Client: The target is a conjectural metal ion binding transcriptional regulator from Pyrobaculum.

Target sequence: MIDRVLGSPTKIKIILTLLQHGEMNLTELVKRVGTTQRTTIEQLNQLIRYGVVEVRQIGRMKLYRLAKNEAVIKTAEALAKLDKWLAQISPHTALSSE

Starting nanobody, numbered sequentially along the chain: EVQLLESGGGEVQPGGSLRLSCAASGFTLSEYAMSWYRQAPGKQREWVSVIFALGRTSYAESVKGRFTISRDNAKNTLYLQMSSLRAEDTAVYYCAKIWVYDDDGDDFYWGQGTLVTVKP

Computed backbone of the complex, before any changes:
Amino acid sequence: MIDRVLGSPTKIKIILTLLQHGEMNLTELVKRVGTTQRTTIEQLNQLIRYGVVEVRQIGRMKLYRLAKNEAVIKTAEALAKLDKWLAQISPHTALSSE
Amino acid sequence: EVQLLESGGGEVQPGGSLRLSCAASGFTLSEYAMSWYRQAPGKQREWVSVIFALGRTSYAESVKGRFTISRDNAKNTLYLQMSSLRAEDTAVYYCAKIWVYDDDGDDFYWGQGTLVTVKP
Repeated sequence: MIDRVLGSPTKIKIILTLLQHGEMNLTELVKRVGTTQRTTIEQLNQLIRYGVVEVRQIGRMKLYRLAKNEAVIKTAEALAKLDKWLAQISPHTALSSE
Repeated sequence: EVQLLESGGGEVQPGGSLRLSCAASGFTLSEYAMSWYRQAPGKQREWVSVIFALGRTSYAESVKGRFTISRDNAKNTLYLQMSSLRAEDTAVYYCAKIWVYDDDGDDFYWGQGTLVTVKP
């Protein structure tokens, strides 16, 4: 199951983006994740299906956030710590549009 | 074709109970996040509850402890068990298949709604 949640670079980027920047609409998420809208939607729907990401419709706006669940948040925080550590030992990580 | 049909609404006294049903066709309900929303007259739809594909549930603070979302996968049907009903629960209740489409402006798939009236 975790392999389906963490099994793509795009899913990891979505999780880290929502942890770092909080709740946002689809246009902003696509921009920060740095892939196509179609790819972002595909991966986002899987995270929503599993309950790692939540979406709410407010009027005509859809807003996305990490689930307010301890396991989800602590996992995202651990991934962010690892990502930060990798950036300190690898210049390549700093060049990704994450 | 995706179709959602809500039922089970009606009039009830404060403190009463109702169970809403949402019969789904055209897709396997247990493969998606499914939500209940409600809309009181003159207000925007507001989120009530969600059940995710793996069975985790979540609730709006205003209904926690009073409402229970569930599903019957064999019947492809979503439920909302409502208890301790209050006047502010009066609304049309909609079930929704939670899926993001190509256009951010598109609504989720919604049923036609079922009216719940809690008498004063």

Consultant: All structures and effects on binding here are computed predictions, not measurements.

Client: Does L54A bring about stronger binding than the starting design, our baseline?

Consultant: No, predicted binding weakens sharply. L54, in the binder's CDR2, rests against target M1 and Y50, and with alanine there is no reliable model of the complex. Leucine probably supplies a hydrophobic contact that a lone methyl group cannot reach.

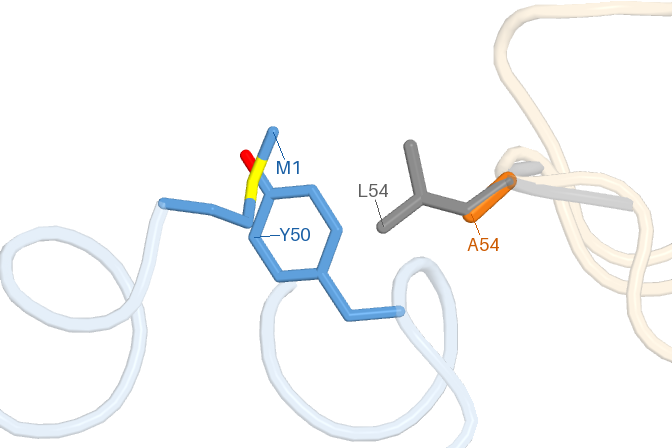
L54A overlaid on the baseline pose near target M1 and Y50, with the old side chain gray, the new one orange and target residues blue. The close-ups each come from a single predicted structure, whose polar contacts are dashed; the text follows the consensus of the predictions, so the two can differ.

Client: Can F108D be regarded as beneficial for engaging the target?

Consultant: No, it is predicted to be highly detrimental. The CDR3 ring lies against target V55 and K62, while the aspartate variant finds no convincing placement. Any attraction to the lysine apparently cannot replace that nonpolar packing.

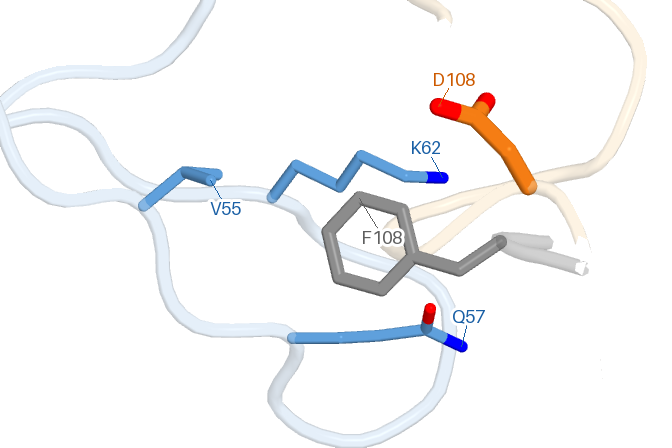
F108D overlaid on the baseline pose, with target V55, Q57 and K62.

Client: Verdict on A53Y/D102T?

Consultant: Strongly detrimental, by prediction. In the baseline, CDR2's A53 touches target R49 and shares a backbone hydrogen bond with it, while the backbone of CDR3's D102 bonds to target Q37. The variant's position is uncertain. Tyrosine may crowd the close approach to R49, but neither mutation can be blamed alone.

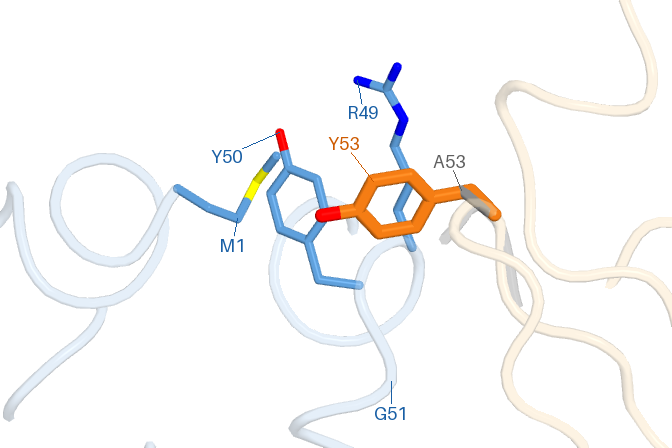
A53Y overlaid on the baseline pose, with target M1, R49, Y50 and G51.

Client: Is it correct to say that D104F outperforms the baseline?

Consultant: No, it is expected to underperform. D104 in CDR3 touches target L26 and hydrogen-bonds through its backbone to target K62. Phenylalanine might seem a good partner for leucine, yet no dependable pose emerges. Perhaps this part of the loop needs something small or polar.

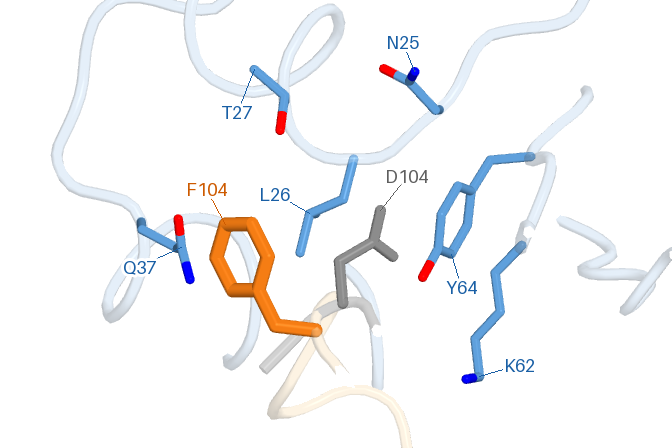
D104F overlaid on the baseline pose near target L26, Q37, K62 and Y64.

Client: What does D107Q do to affinity?

Consultant: It greatly reduces predicted affinity. D107 in CDR3 hydrogen-bonds to target Q57. Glutamine can form such bonds too, but it is longer and uncharged, and the variant cannot be placed with confidence. The extra length may fit poorly.

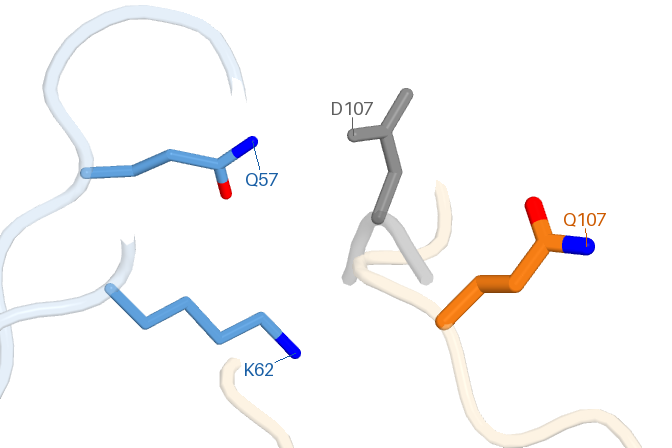
D107Q beside target Q57 and K62.

Client: True or false: with D107N, the binder no longer binds as well as the baseline.

Consultant: True, it is predicted to bind less well, though the loss is smaller than with glutamine. Asparagine keeps aspartate's size, yet the pose is again uncertain. A neutral amide seems an imperfect substitute beside target Q57 and the positive K62.

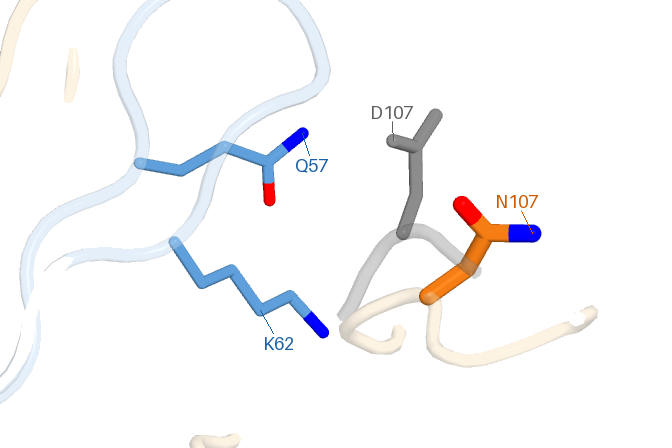
D107N beside target Q57 and K62.

Client: Does I98F strengthen binding?

Consultant: No, modelled binding is far weaker. I98 in CDR3 only grazes target I48 and V55, which might suggest room to grow. Phenylalanine gives no trustworthy complex, however, so the space may not suit a rigid ring.

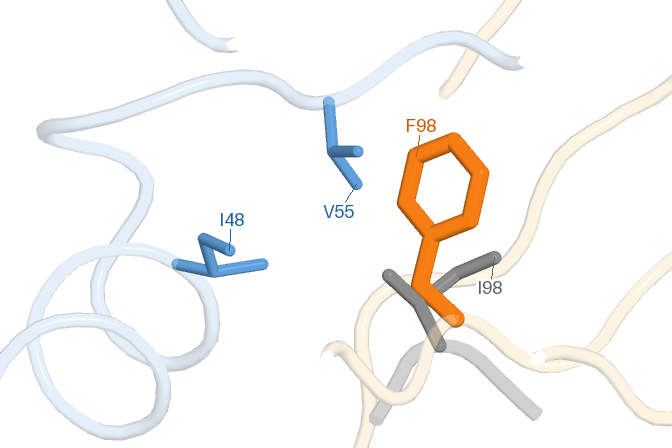
I98F beside target I48 and V55.

Client: Can F52G/A53Y be considered beneficial?

Consultant: No, the pair is predicted to be very harmful. Binder F52 lies against target G51 and E54, next to A53's backbone bond with target R49. The variant removes one CDR2 ring, adds another next door and has no clear pose. Both variants containing A53Y fare badly, but neither isolates it.

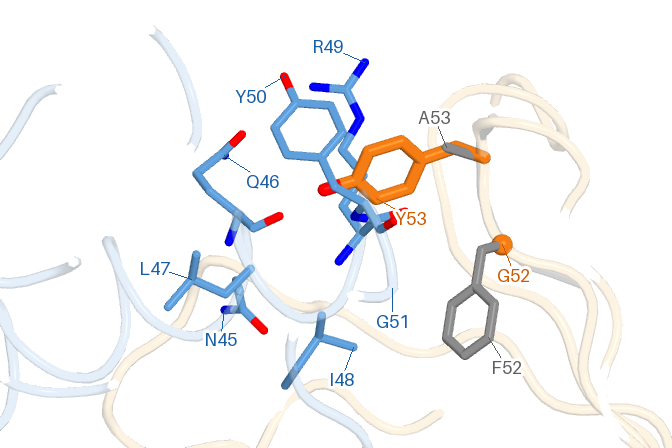
F52G/A53Y overlaid on the baseline pose, with target residues N45 through G51.

Client: Verdict on F52Y?

Consultant: Highly beneficial in the prediction, and it becomes the baseline. The ring still rests on target G51, and the contact with target E54 is now a hydrogen bond. Tyrosine's hydroxyl probably explains the gain, giving the carboxylate a partner while preserving aromatic packing.

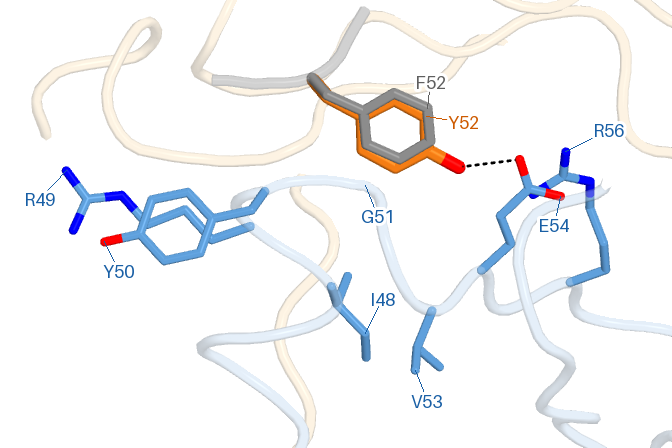
F52Y with nearby target residues, including G51, E54 and R56.

Client: Is it correct that Y101K outperforms this new baseline?

Consultant: No, predicted performance is on par, so the baseline stays. Tyrosine and lysine alike merely brush target I41, which suggests this CDR3 side chain contributes little.

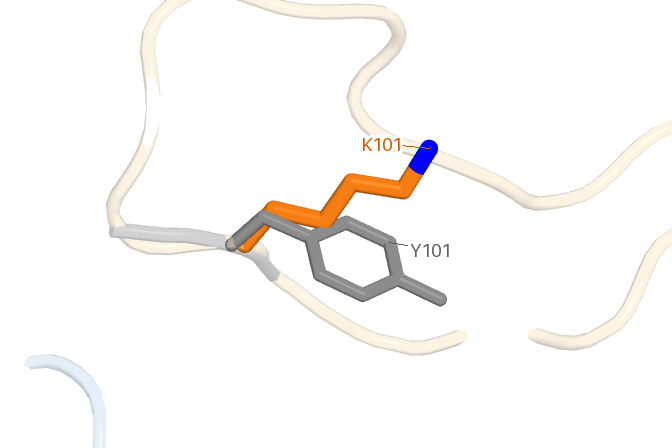
Y101K, with no target residue close enough to be drawn.

Client: What does W99E do to affinity?

Consultant: It raises predicted affinity and joins F52Y in the baseline. W99 in CDR3 leans on target N45, whereas glutamate only skims N45 and R49. Elsewhere, binder Y32 settles against target R49, and binder Y52 loses its hydrogen bond to target E54. A smaller, negative residue may suit the arginine's surroundings, but no salt bridge appears, and the contacts do not fully explain the gain.

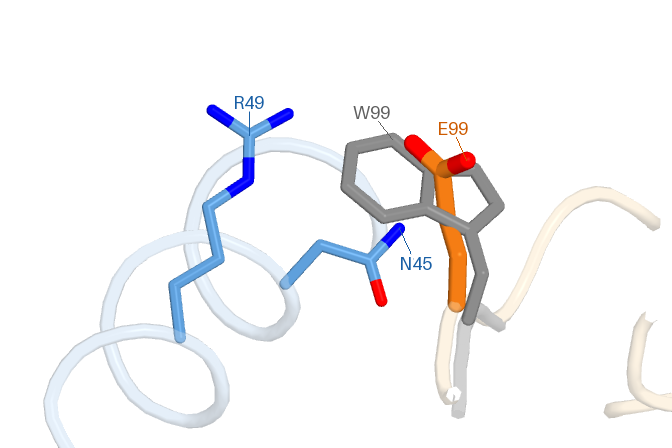
W99E beside target N45 and R49.

Client: True or false: with A33Y/D104W, binding falls below the baseline.

Consultant: True, predicted binding falls far below it. In this baseline, CDR1's A33 hardly reaches target I48 and R49, and binder D104 makes only glancing contact with target L26 and Q37. Two large aromatics leave no reliable pose. Crowding is plausible at either site.

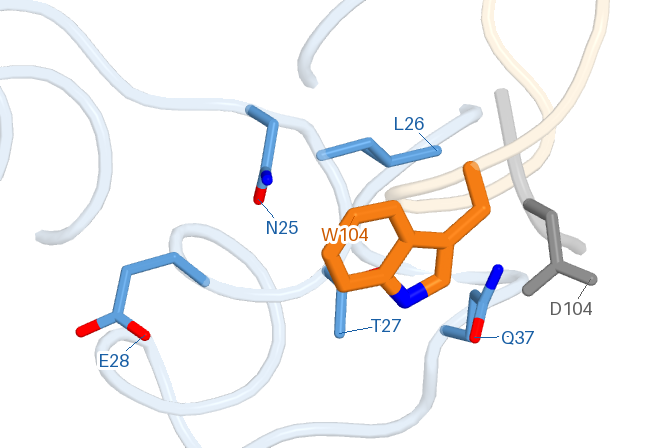
D104W overlaid on the baseline pose near target L26, T27, E28 and Q37.

Client: Does A53V bring about stronger binding?

Consultant: No, computed binding matches the baseline, so alanine stays. Valine keeps the backbone bond to target R49 and adds packing against it, while binder V100 gains contact with target L26, L44 and N45. A modest increase in size seems tolerated, but the added contacts bring no evident advantage.

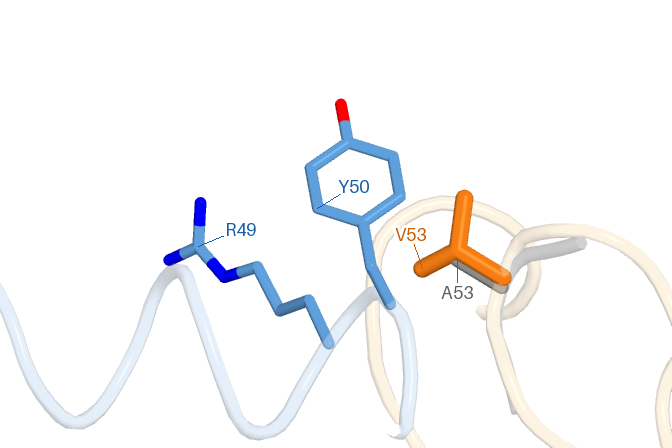
A53V beside target R49 and Y50.

Client: Can Y101K/D107A be regarded as beneficial?

Consultant: Yes, it is predicted to help, and both mutations enter the baseline. Binder Y101 has no steady contact, and lysine only grazes target I41. Binder D107 by now scarcely touches target Q57 and K62, whereas alanine nestles against target V55. Binder I98 also meets V55 and Y52 regains its bond to target E54, although binder D106 loses a backbone bond to K62.

Y101K alone is neutral on an earlier baseline, so D107A is the likelier contributor. Unlike glutamine or asparagine, alanine offers valine a small nonpolar partner. Those amides also replace an aspartate that still bonds to Q57, so context may matter too.

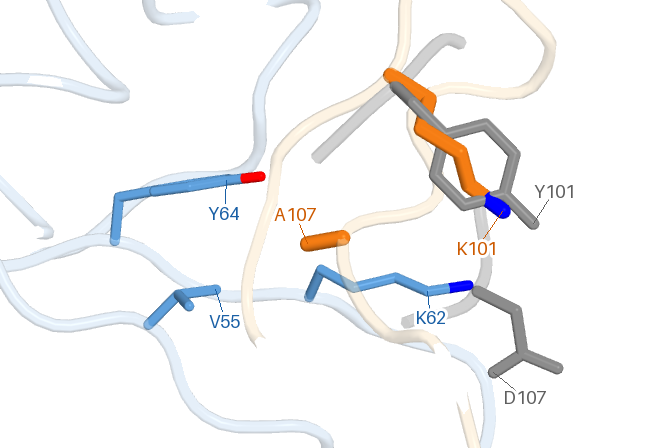
Y101K/D107A with the previous binder overlaid on the new pose, near target V55, K62 and Y64.

Client: Verdict on R56N/D102Y?

Consultant: Neutral in the prediction, and not carried forward. Binder R56, in CDR2, forms a salt bridge with target E54 and bonds to the backbone of target G51; asparagine bonds to the backbone of target Y50 instead. Binder Y52 also trades E54 for target R49 and Y50. At binder position 102, tyrosine gives up the backbone bond to target Q37 but spreads over R38, I41 and E42. Gains and losses may cancel.

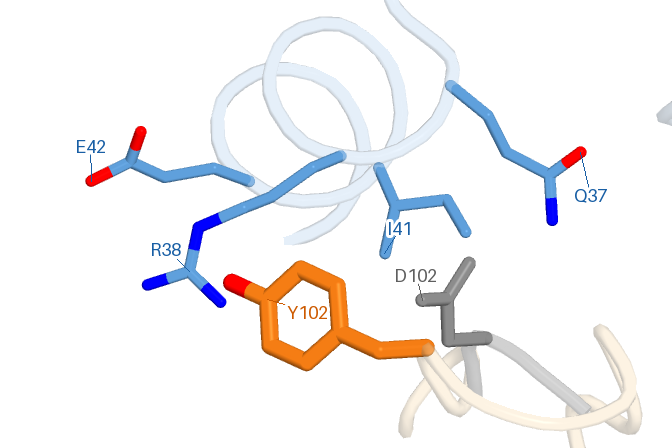
D102Y beside target Q37, R38, I41 and E42.

Client: Is it correct to say that Y32R/F108W outperforms the baseline?

Consultant: No, it is expected to underperform badly. Y32 in CDR1 lies against target R49 and hydrogen-bonds to it; arginine keeps the packing but brings two positive charges together. Tryptophan at 108 retains target V55, Q57 and K62 but loses target R56. Binder framework residues Y37 and W47 lose their bond to Q57 and packing on target R56, respectively, and binder Y52 loses its bond to E54. Repulsion and bulk could both contribute.

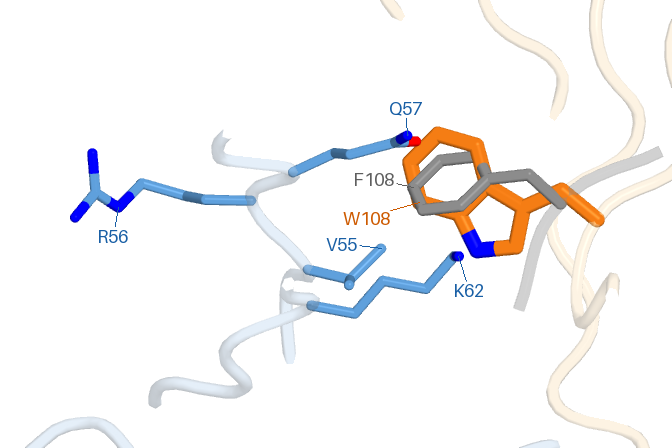
F108W beside target V55, R56, Q57 and K62.

Client: What does L54G do to affinity?

Consultant: It sharply reduces modelled affinity. Glycine hardly reaches target M1 and Y50, which leucine covers. Binder Y52 and A53 pick up contact with Y50, but the framework contacts with target Q57 and R56 disappear. Together with L54A, this suggests the patch needs a substantial hydrophobic side chain.

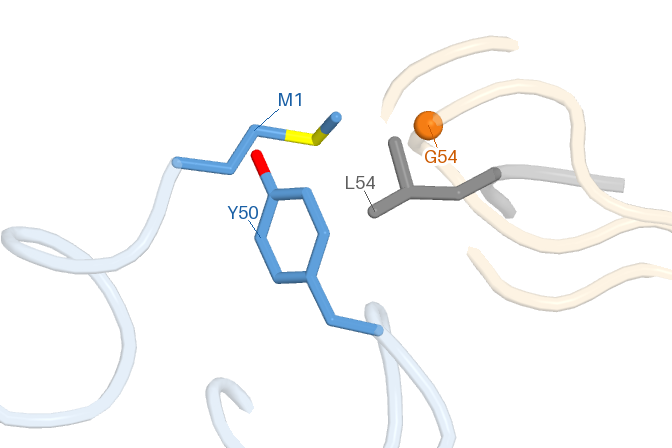
L54G beside target M1 and Y50.

Client: True or false: with R56Y/V100Y, the binder no longer matches the baseline.

Consultant: True, it is predicted to bind far less well. Tyrosine cannot reproduce binder R56's salt bridge with target E54. V100 in CDR3 sits among target L26, I41, L44, N45 and Y64, a mostly nonpolar pocket that tyrosine may overfill. The variant has no dependable pose, and the two effects cannot be separated.

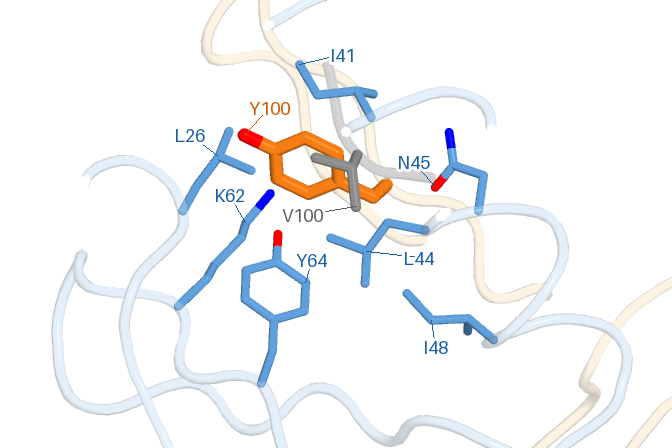
V100Y with surrounding target residues, including L26, I41, L44, N45 and Y64.

Client: Does Y32E bring about stronger binding?

Consultant: No, predicted binding matches the baseline, which keeps tyrosine. Glutamate swaps the hydrogen bond and packing with target R49 for a salt bridge. Binder I98 gains contact with target I48, while binder D102, A107 and F108 lose packing on target I41, V55 and R56, respectively. The complementary charge seems only to offset what is lost.

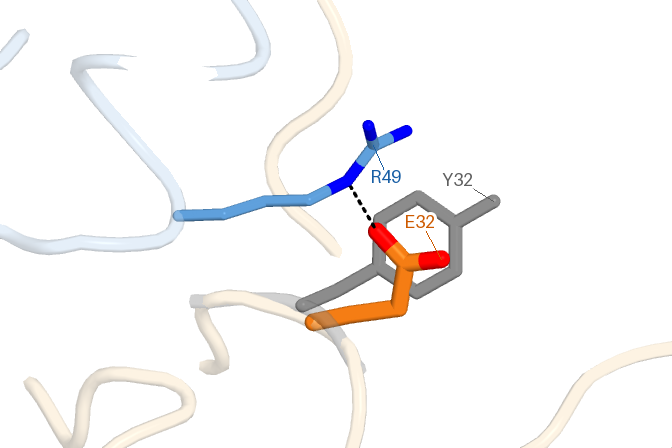
Y32E beside target R49.

Client: Which design is best overall?

Consultant: The one carrying F52Y/W99E/Y101K/D107A. It is predicted to bind far better than the start, with a confidently modelled interface.

Its sequence: EVQLLESGGGEVQPGGSLRLSCAASGFTLSEYAMSWYRQAPGKQREWVSVIYALGRTSYAESVKGRFTISRDNAKNTLYLQMSSLRAEDTAVYYCAKIEVKDDDGDAFYWGQGTLVTVKP

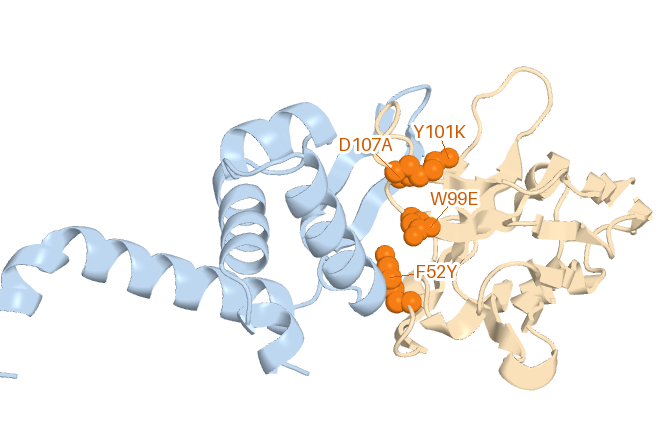
The whole final complex, with the target pale blue, the binder pale orange and side chains that differ from the start as orange spheres.

Client: What does this target want from a binder?

Consultant: The predictions favor well-fitted hydrophobic side chains: leucine at binder position 54 against target M1 and Y50, valine at 100 in the pocket around target I41 and L44, and I98, A107 and F108 gathered around target V55.

They also favor polar partners for the target's charges. Binder Y52 and R56 engage target E54, with the tyrosine giving the clearest single gain. Tyrosine or glutamate at 32 suits target R49, and binder D106 pairs with target K62. Alanine or valine at 53 preserves the backbone bond to R49, while framework Y37 and W47 hold the target strand at Q57 and R56. Glutamate is preferred to tryptophan at 99, and position 101 seems to matter little.

They disfavor trimming L54, aspartate at 108, amides at 107 and phenylalanine at 98 or 104. Evidence from paired mutations also cautions, less firmly, against positive charge at 32 and larger aromatics at 33, 53, 100 or 108.